The surface that this binder covered on 2-amino-4-hydroxy-6-hydroxymethyldihydropteridine pyrophosphokinase, a folate-pathway enzyme from Bacteroidota, was made of strands, loops and parts of helices, mixing aromatic side chains with many charged ones. The binder was a 64-residue minibinder with two helices. Every structure and outcome described here was computed, and none was measured.

Target sequence: MTRIYFLLGGNIGNREELLSEAVRKMTNQIGEFVHASSLYETEPWGFTHEQNFLNQVIAFDSNLSALEILNRTQAIEKELGRVRKTTQYCERTIDIDILFYGDELIENDRLSVPHPRIHERSFALFPLEELIPDFIHPVLKKSIKTLKKECTDELKVKKFN

Starting binder: NRELRFLSRYLKPLYRDIKETYRDIEEAAGDEEEVAELQAELAELKRMYEEADAREKELKREAQ

Computed backbone of the complex, before any changes:
């Protein structure tokens, strides 16, 4: 049984319902739900978008491999309406990214864990600090709290009510 | 810095597109024409990622 941390995010449609539905589908397919952060709101990136992004960190315990989890989260994303285009940004109803797979280091064509450069992204660090401030990044050897304090990302992040 | 904020959000979608393209190549095994198209797309995505990554690192250094 491995503890996995995910970053969920979306900026189109009913964001809260889509995030909640993603967690429900993951509970049916990935493993045992452990806990979730608050929702955090950030401004969209430089395309025409109707809404700010909502991000949330969630944790599951699972016996599945990281690749098996990835296959299932990609299927859930598609089921919830994610459309990918290979050469440009896509509008997204939901993204489900694996941030940590226990303290393991995984690097291959399909997946990098810990998620690359996550320590430089305020949209991930704020919800991560809420849930696991004392968790030690397995490569950087610093706590999430320290990484957030040292982060220079200028993106404004606030809790969503 | 507006460019820095844009780049910090731009890199994650590029990363996802790269990894998904690797999956698409794996799934297209046996269709040589589709694999070649996907490999060309992968190369372009990787170039875009490397360029954006280098630019963001440059901007972060200049801001210190």
């Amino acid at each position: 049984m491995t503890r996995i941390y995910f970053l969920l995010g979306g900026n189109i449609g009913n964001r809260e319902e889509l995030l909640s539905e993603a967690v429900r589908k993951m509970t049916n397919q990935i493993g045992e739900f452990v806990h979730a952060s608050s929702l955090y709101e950030t401004e969209p990136w430089g395309f025409t978008h109707e809404q700010n992004f909502l991000n949330q960190v969630i944790a599951f315990d699972s016996n599945l491999s990281a690749l098996e989890i990835l296959n299932r989260t990609q299927a859930i994303e598609k089921e919830l309406g994610r459309v990918r285009k290979t050469t440009q940004y896509c509008e997204r109803t939901i993204d489900i990214d694996i941030l940590f797979y226990g303290d393991e280091l995984i690097e291959n064509d399909r997946l990098s864990v810990p998620h690359p450069r996550i320590h430089e992204r305020s949209f991930a660090l704020f919800p991560l600090e809420e849930l696991i401030p004392d968790f030690i990044h397995p490569v950087l050897k610093k706590s999430i709290k320290t990484l957030k304090k040292e982060c220079t990302d200028e993106l404004k992040v606030k809790k969503f009510n | 810095n507006r460019e820095l904020r844009f780049l910090s959000r731009y890199l994650k979608p590029l990363y996802r597109d790269i990894k998904e393209t690797y999956r698409d190549i794996e799934e297209a095994a046996g269709d040589e024409e589709e694999v070649a198209e996907l490999q060309a797309e992968l190369a372009e995505l990787k170039r875009m990622y490397e360029e954006a990554d280098a630019r963001e690192k440059e901007l972060k250094r200049e801001a210190q």

Each step applied one or more swaps to the current lead, the best binder up to that point, and was judged against it.

## Step 1: P13L

P13L scored below the starting design and was dropped. Pro13, in the binder's first helix, had rested against the target's Arg92. Leucine could not be placed with confidence, so the cause of the setback remained unclear.

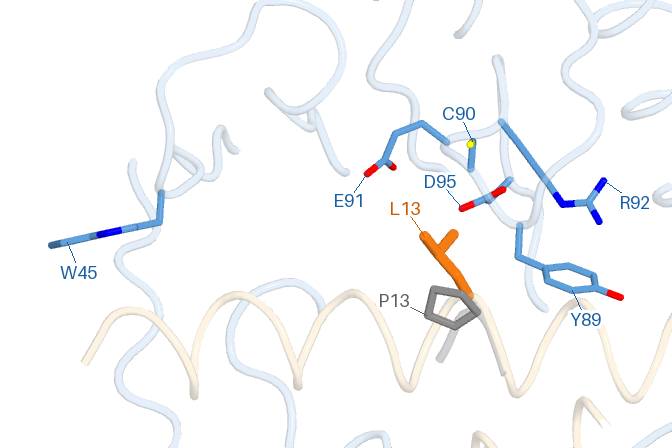
P13L near the target's Trp45, Tyr89 and Arg92, with the old side chain in gray, the new one in orange and target residues in blue. Here and below, any dashes link polar atoms that lie close in one sampled model; the text follows the consensus of the predictions, so the two can differ.

## Step 2: K57R

K57R was predicted to bind better and became the current lead. In the second helix, lysine and arginine alike placed a positive charge near the target's Arg117, while the binder's Arg9 lost contact with the target's Trp45. These contacts did not explain the gain.

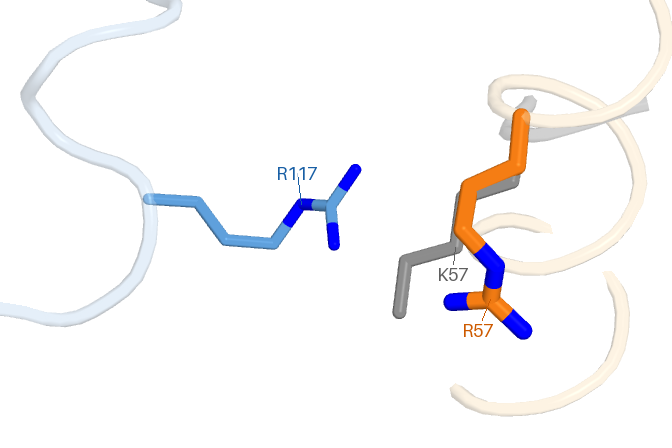
K57R beside the target's Arg117.

## Step 3: N1S

N1S outperformed the current lead in silico and was kept. The binder's first residue made a backbone hydrogen bond to the target's Glu154 both before and after the swap, leaving no evident reason for serine's advantage.

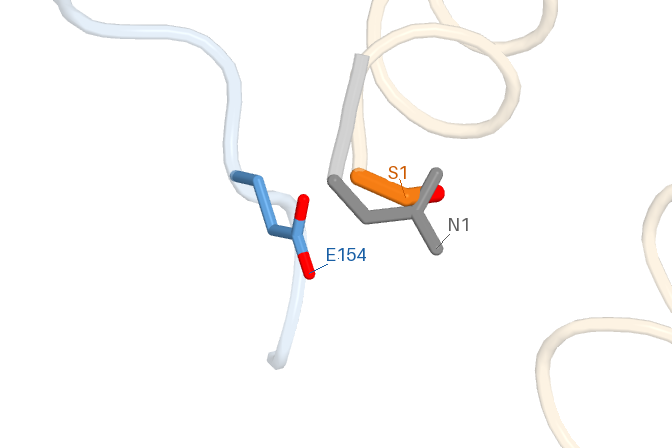
N1S with the target's Glu154.

## Step 4: P13Q

P13Q underperformed in silico and was set aside. Glutamine lay against the target's Trp45, whereas proline had met Arg92. The binder's Ser8 also lost a hydrogen bond to target Asp153, and its Arg9 and Lys12 parted from target Leu155 and Leu7, respectively. Those losses may have outweighed the new contact.

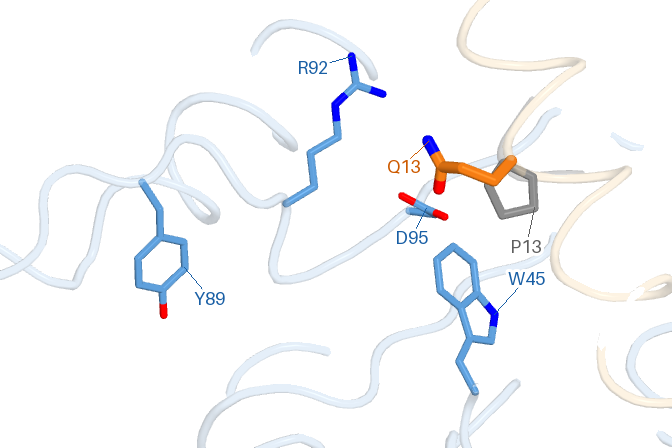
P13Q among the target's Trp45, Tyr89, Arg92 and Asp95.

## Step 5: K12Y/P13Q/R23A

K12Y/P13Q/R23A was more likely to bind, by the model, and all three first-helix swaps were carried forward. Lys12 had formed salt bridges with the target's Asp95 and Asp97 while touching Leu7, His115 and Phe123. Tyr12 kept that packing and both touched and hydrogen-bonded to Asp97, a ring with a polar tip plausibly suiting this partly aromatic, partly acidic site.

Binder Gln13 now met both Trp45 and Arg92 of the target, hydrogen-bonding to the latter. Binder Ala23 gave up a hydrogen bond to target Gln74 but removed a positive charge from beside Arg110. Since P13Q alone had fared worse, the gain presumably needed at least one of the other swaps, though neither was isolated.

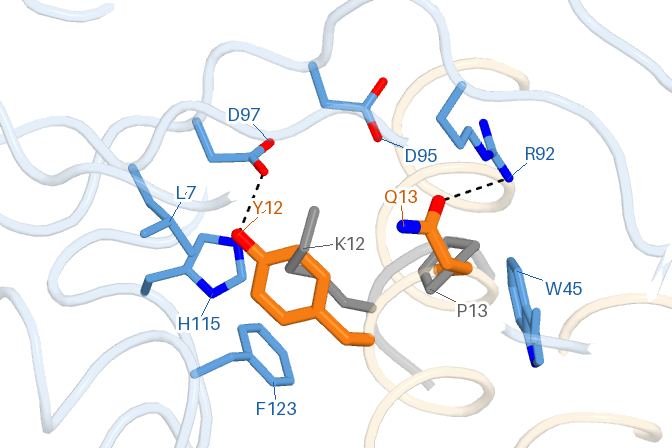
K12Y and P13Q with the target's Leu7, Trp45, Arg92, Asp97, His115 and Phe123.

## Step 6: A63K

A63K scored about level with the current lead and was not kept. Near the end of the second helix, Ala63 had lacked a lasting partner, whereas lysine formed a salt bridge with the target's Glu154. Ion pairs must compete with water, which may be why this one added little.

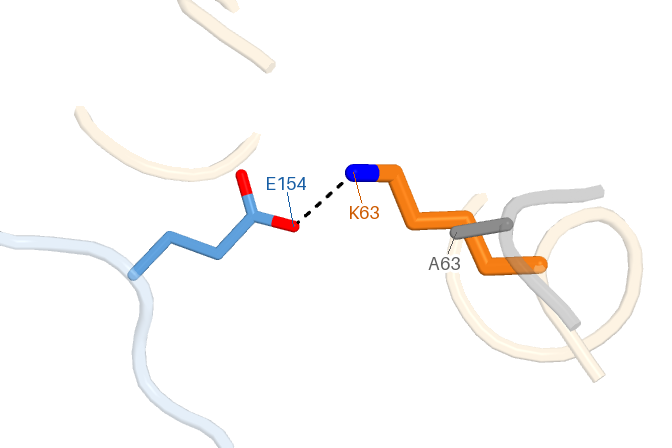
A63K near the target's Glu154.

## Step 7: S1R/Y22R/D53S

S1R/Y22R/D53S was predicted to bind far worse and was discarded. Arg1 lost the backbone hydrogen bond to the target's Glu154, and Ser53, in the second helix, reduced a salt bridge with target Arg117 to a hydrogen bond. Arg22 stayed against target Asp109 and bonded to its backbone, but binder Lys19 lost its hydrogen bond to target Ser112. The damage could not be assigned to a single swap.

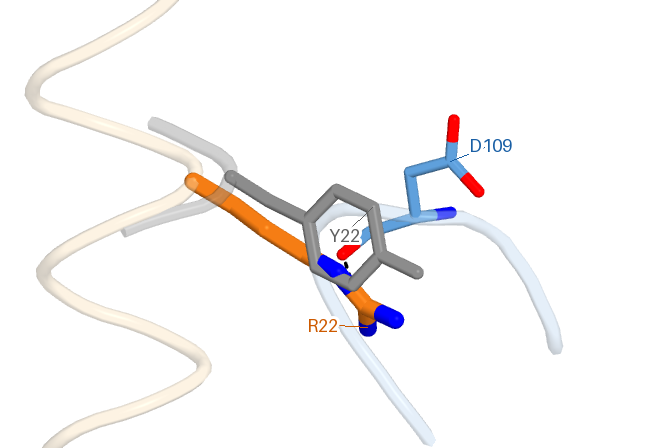
Y22R beside the target's Asp109.

## Step 8: E20L

E20L scored above the current lead and took its place. Glu20, in the first helix, had formed salt bridges with the target's Arg82 and Arg84 but also sat near its acidic Glu77. Leucine fitted against both arginines and Gln74. Relief of repulsion, along with packing against the hydrocarbon stems of those side chains, probably outweighed the lost ion pairs.

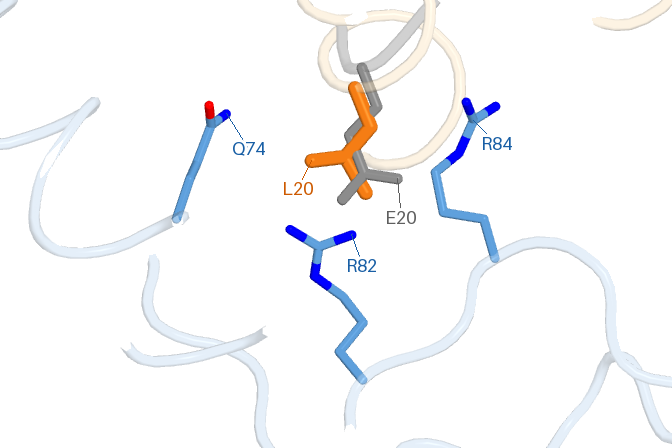
E20L among the target's Gln74, Arg82 and Arg84.

## Step 9: Y12R/E27W/E41N

Y12R/E27W/E41N underperformed by a wide margin in silico and was rejected. Arg12 paired with the target's Asp97, hydrogen-bonded to Asn55 and still touched Phe123, but lacked tyrosine's contacts with Leu7 and His115. The binder's Glu27 and Glu41 had formed salt bridges with target Lys78 and Arg84, and neither replacement found a stable partner. Both thinner packing and lost charge pairing may have contributed.

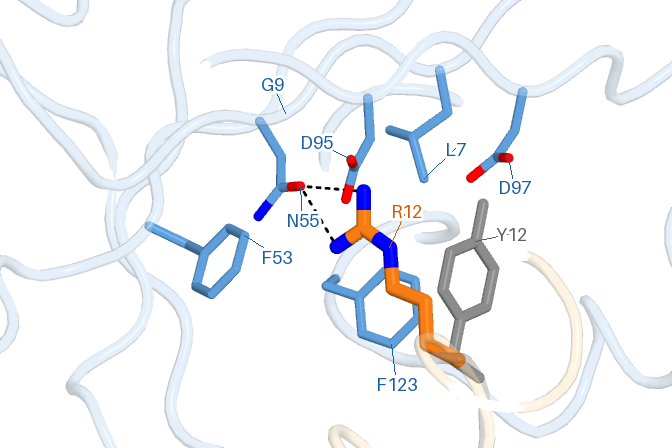
Y12R with the target's Leu7, Asn55, Asp95, Asp97 and Phe123.

## Step 10: L4A

L4A left predicted binding about unchanged, and the current lead stood. Leu4, early in the first helix, had leaned on the target's Glu154, which alanine only grazed. That packing apparently mattered little.

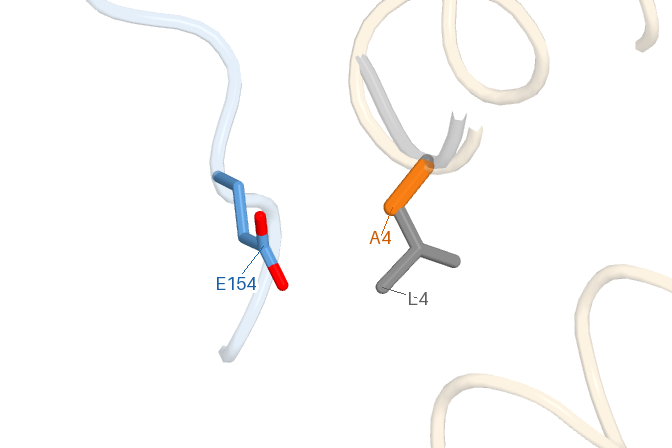
L4A next to the target's Glu154.

## Step 11: L11F/D17E/E56V

By the model, L11F/D17E/E56V was far less likely to bind, and it was abandoned. Phe11 settled against the target's Arg117, which leucine had scarcely reached. Glu17 retained the salt bridge to target Arg92 and added Arg84, but lost aspartate's hydrogen bond and packing with Tyr89. Val56 gave up salt bridges to target Arg117 and Arg121, and binder Lys60 separated from target Glu120. Disruption of this second-helix charge network was a plausible cause, though it was not tested alone.

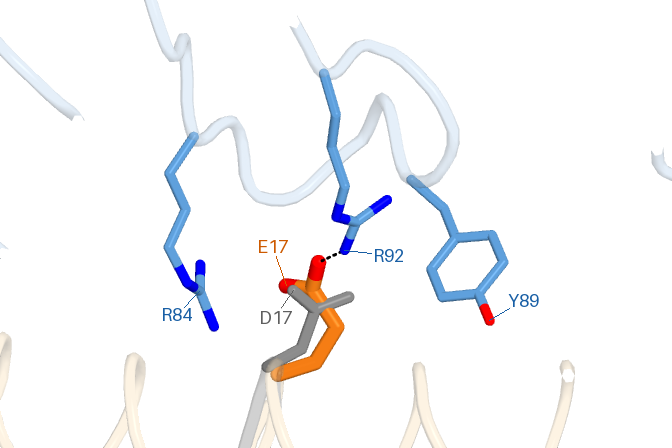
D17E among the target's Arg84, Tyr89 and Arg92.

## Step 12: L45F

L45F performed much like the current lead in silico and was not adopted. Leu45, in the second helix, had only brushed the target's Arg84, and phenylalanine made no persistent contact. The position seemed peripheral, despite some contact shifts along the first helix.

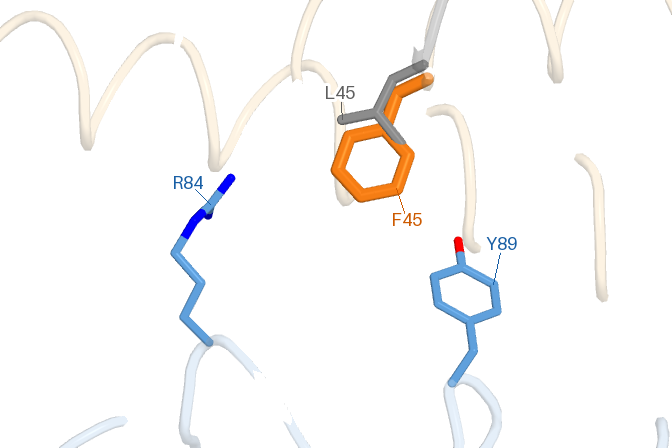
L45F with the target's Arg84 and Tyr89.

## Step 13: K19G

K19G was predicted to bind worse, so lysine stayed. From the first helix, Lys19 had stretched along the target's Asp109, Arg110 and Leu111, hydrogen-bonding to Ser112 and to the backbone of Asn108 and Asp109. Glycine preserved almost none of this, and its flexibility may also have weakened the helix.

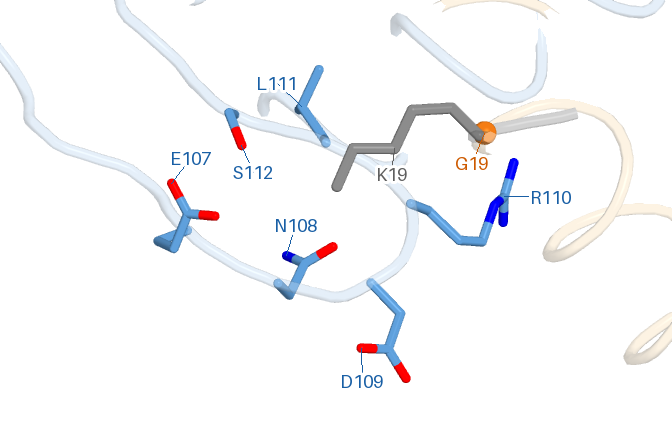
K19G beside the target segment from Glu107 to Ser112.

## Step 14: Y10M/A23Y/E26Y

Y10M/A23Y/E26Y scored far below the current lead and was dropped. Met10 kept tyrosine's target partners, Trp45 and Tyr89, but offered them no aromatic ring. Tyr23 touched target Gln74 as well as Arg110, while Tyr26 forfeited a salt bridge to Arg110. Binder Gln13 also lost its hydrogen bond to target Arg92. Any of these first-helix changes could have contributed.

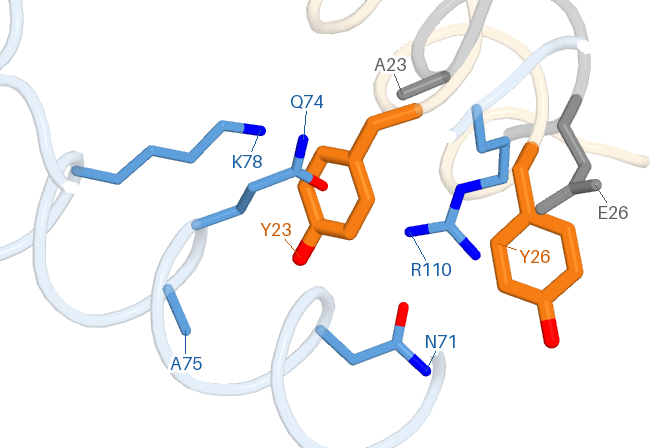
A23Y and E26Y near the target's Gln74, Lys78 and Arg110.

## Step 15: R9Y/A23E/L45Q

R9Y/A23E/L45Q underperformed in silico and was not retained. Compared with Arg9, Tyr9 kept the hydrogen bond to the target's Asn55 and reached Leu155, but lost the bond to Thr42 and the contact with Trp45, whose ring can favor a nearby cation. Glu23 left target Arg110 for salt bridges with Lys78 and Arg82, and Gln45 had no regular partner. The new ion pairs evidently did not offset the combined losses.

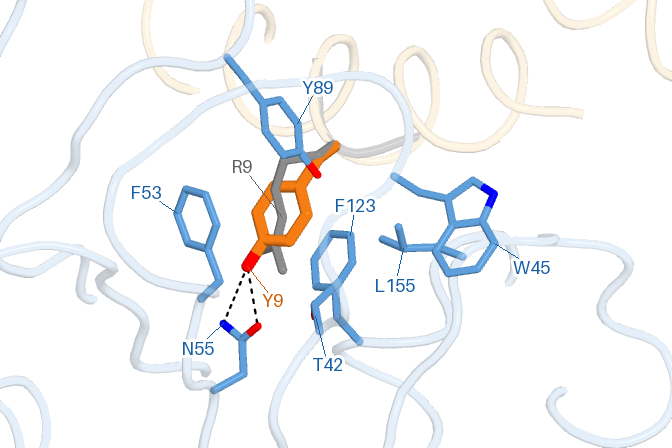
R9Y among the target's Thr42, Trp45, Phe53, Asn55, Phe123 and Leu155.

## Step 16: L4W/Y15K/K19Q

Predicted binding was far worse with L4W/Y15K/K19Q, leaving the current lead in place. Trp4 met the target's Glu154 as leucine had. Lys15 still touched target Pro116 but lost tyrosine's contact with His115 and hydrogen bond to Ser112. Gln19 held on to target Arg110 and Ser112 without lysine's bonds to the backbone of Asn108 and Asp109. A looser grip on this segment was a likely cause, although binder Arg9 and Gln13 also came away from target Trp45.

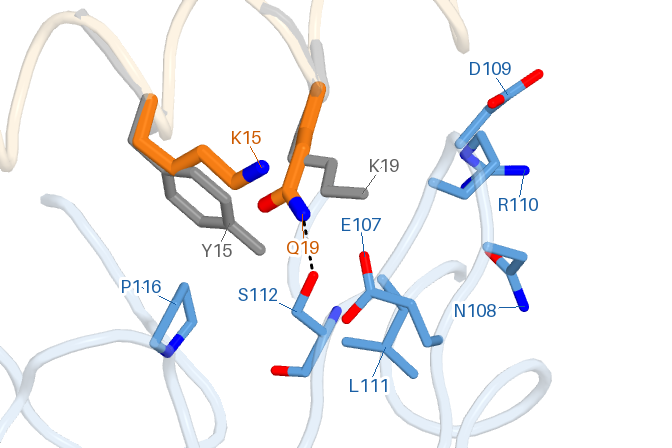
K19Q and Y15K with the target's Asn108, Asp109, Arg110, Ser112 and Pro116.

## Step 17: Q13N

Q13N was about as likely to bind as the current lead, by the model, and glutamine remained. The shorter amide still touched the target's Arg92, but exchanged the hydrogen bond to it and the contact with Trp45 for a bond to the backbone of Tyr89. Binder Leu45 and Met48 also came to rest on that tyrosine, and gains and losses appeared to balance.

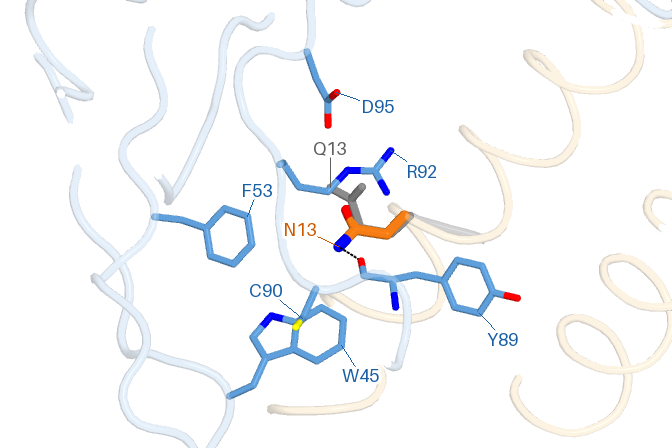
Q13N near the target's Trp45, Tyr89 and Arg92.

## What the predictions favored

The best design overall emerged at step 8. It carried N1S/K12Y/P13Q/E20L/R23A/K57R and was predicted to bind far better than the start, with a confidently modelled interface.

Final binder: SRELRFLSRYLYQLYRDIKLTYADIEEAAGDEEEVAELQAELAELKRMYEEADARERELKREAQ

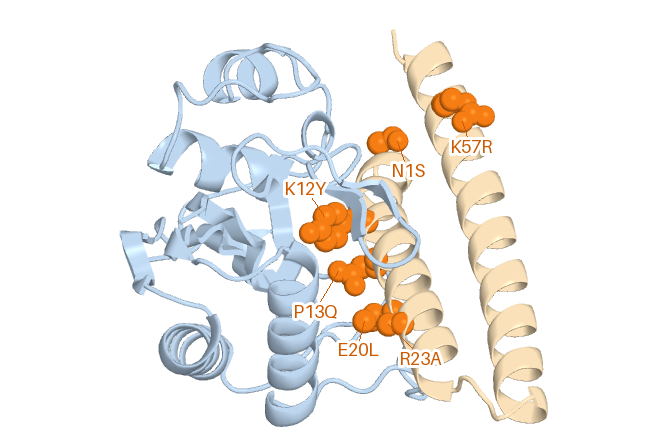
The final complex, with the target in pale blue, the binder in pale orange and side chains that differ from the start as orange spheres.

The binder's first helix carried most of the interface. Single swaps favored leucine over glutamate at position 20, amid mixed target charges, and lysine over glycine at 19, along the target's backbone. They also favored Ser1 and Arg57 for unexplained reasons. Tyrosine at 12, an amide at 13 and alanine at 23 were favored as a group, while positions 4, 45 and 63 tolerated the swaps tried singly.

Combined swaps gave less certain support for arginine at binder position 9, aromatic rings at 10 and 15, and acids at 17, 26, 27, 41, 53 and 56, facing the target's arginines and Lys78. Binder Arg16, paired with target Glu77, Asp95 and Asp97, was never varied. Overall, the predictions favored a helix that combined close packing with hydrogen bonds, supported by acids opposite the target's basic residues. They argued against stripping those acids, loosening the hold on the target's Asn108 to Pro116 stretch, or assuming that an extra salt bridge would bring a gain.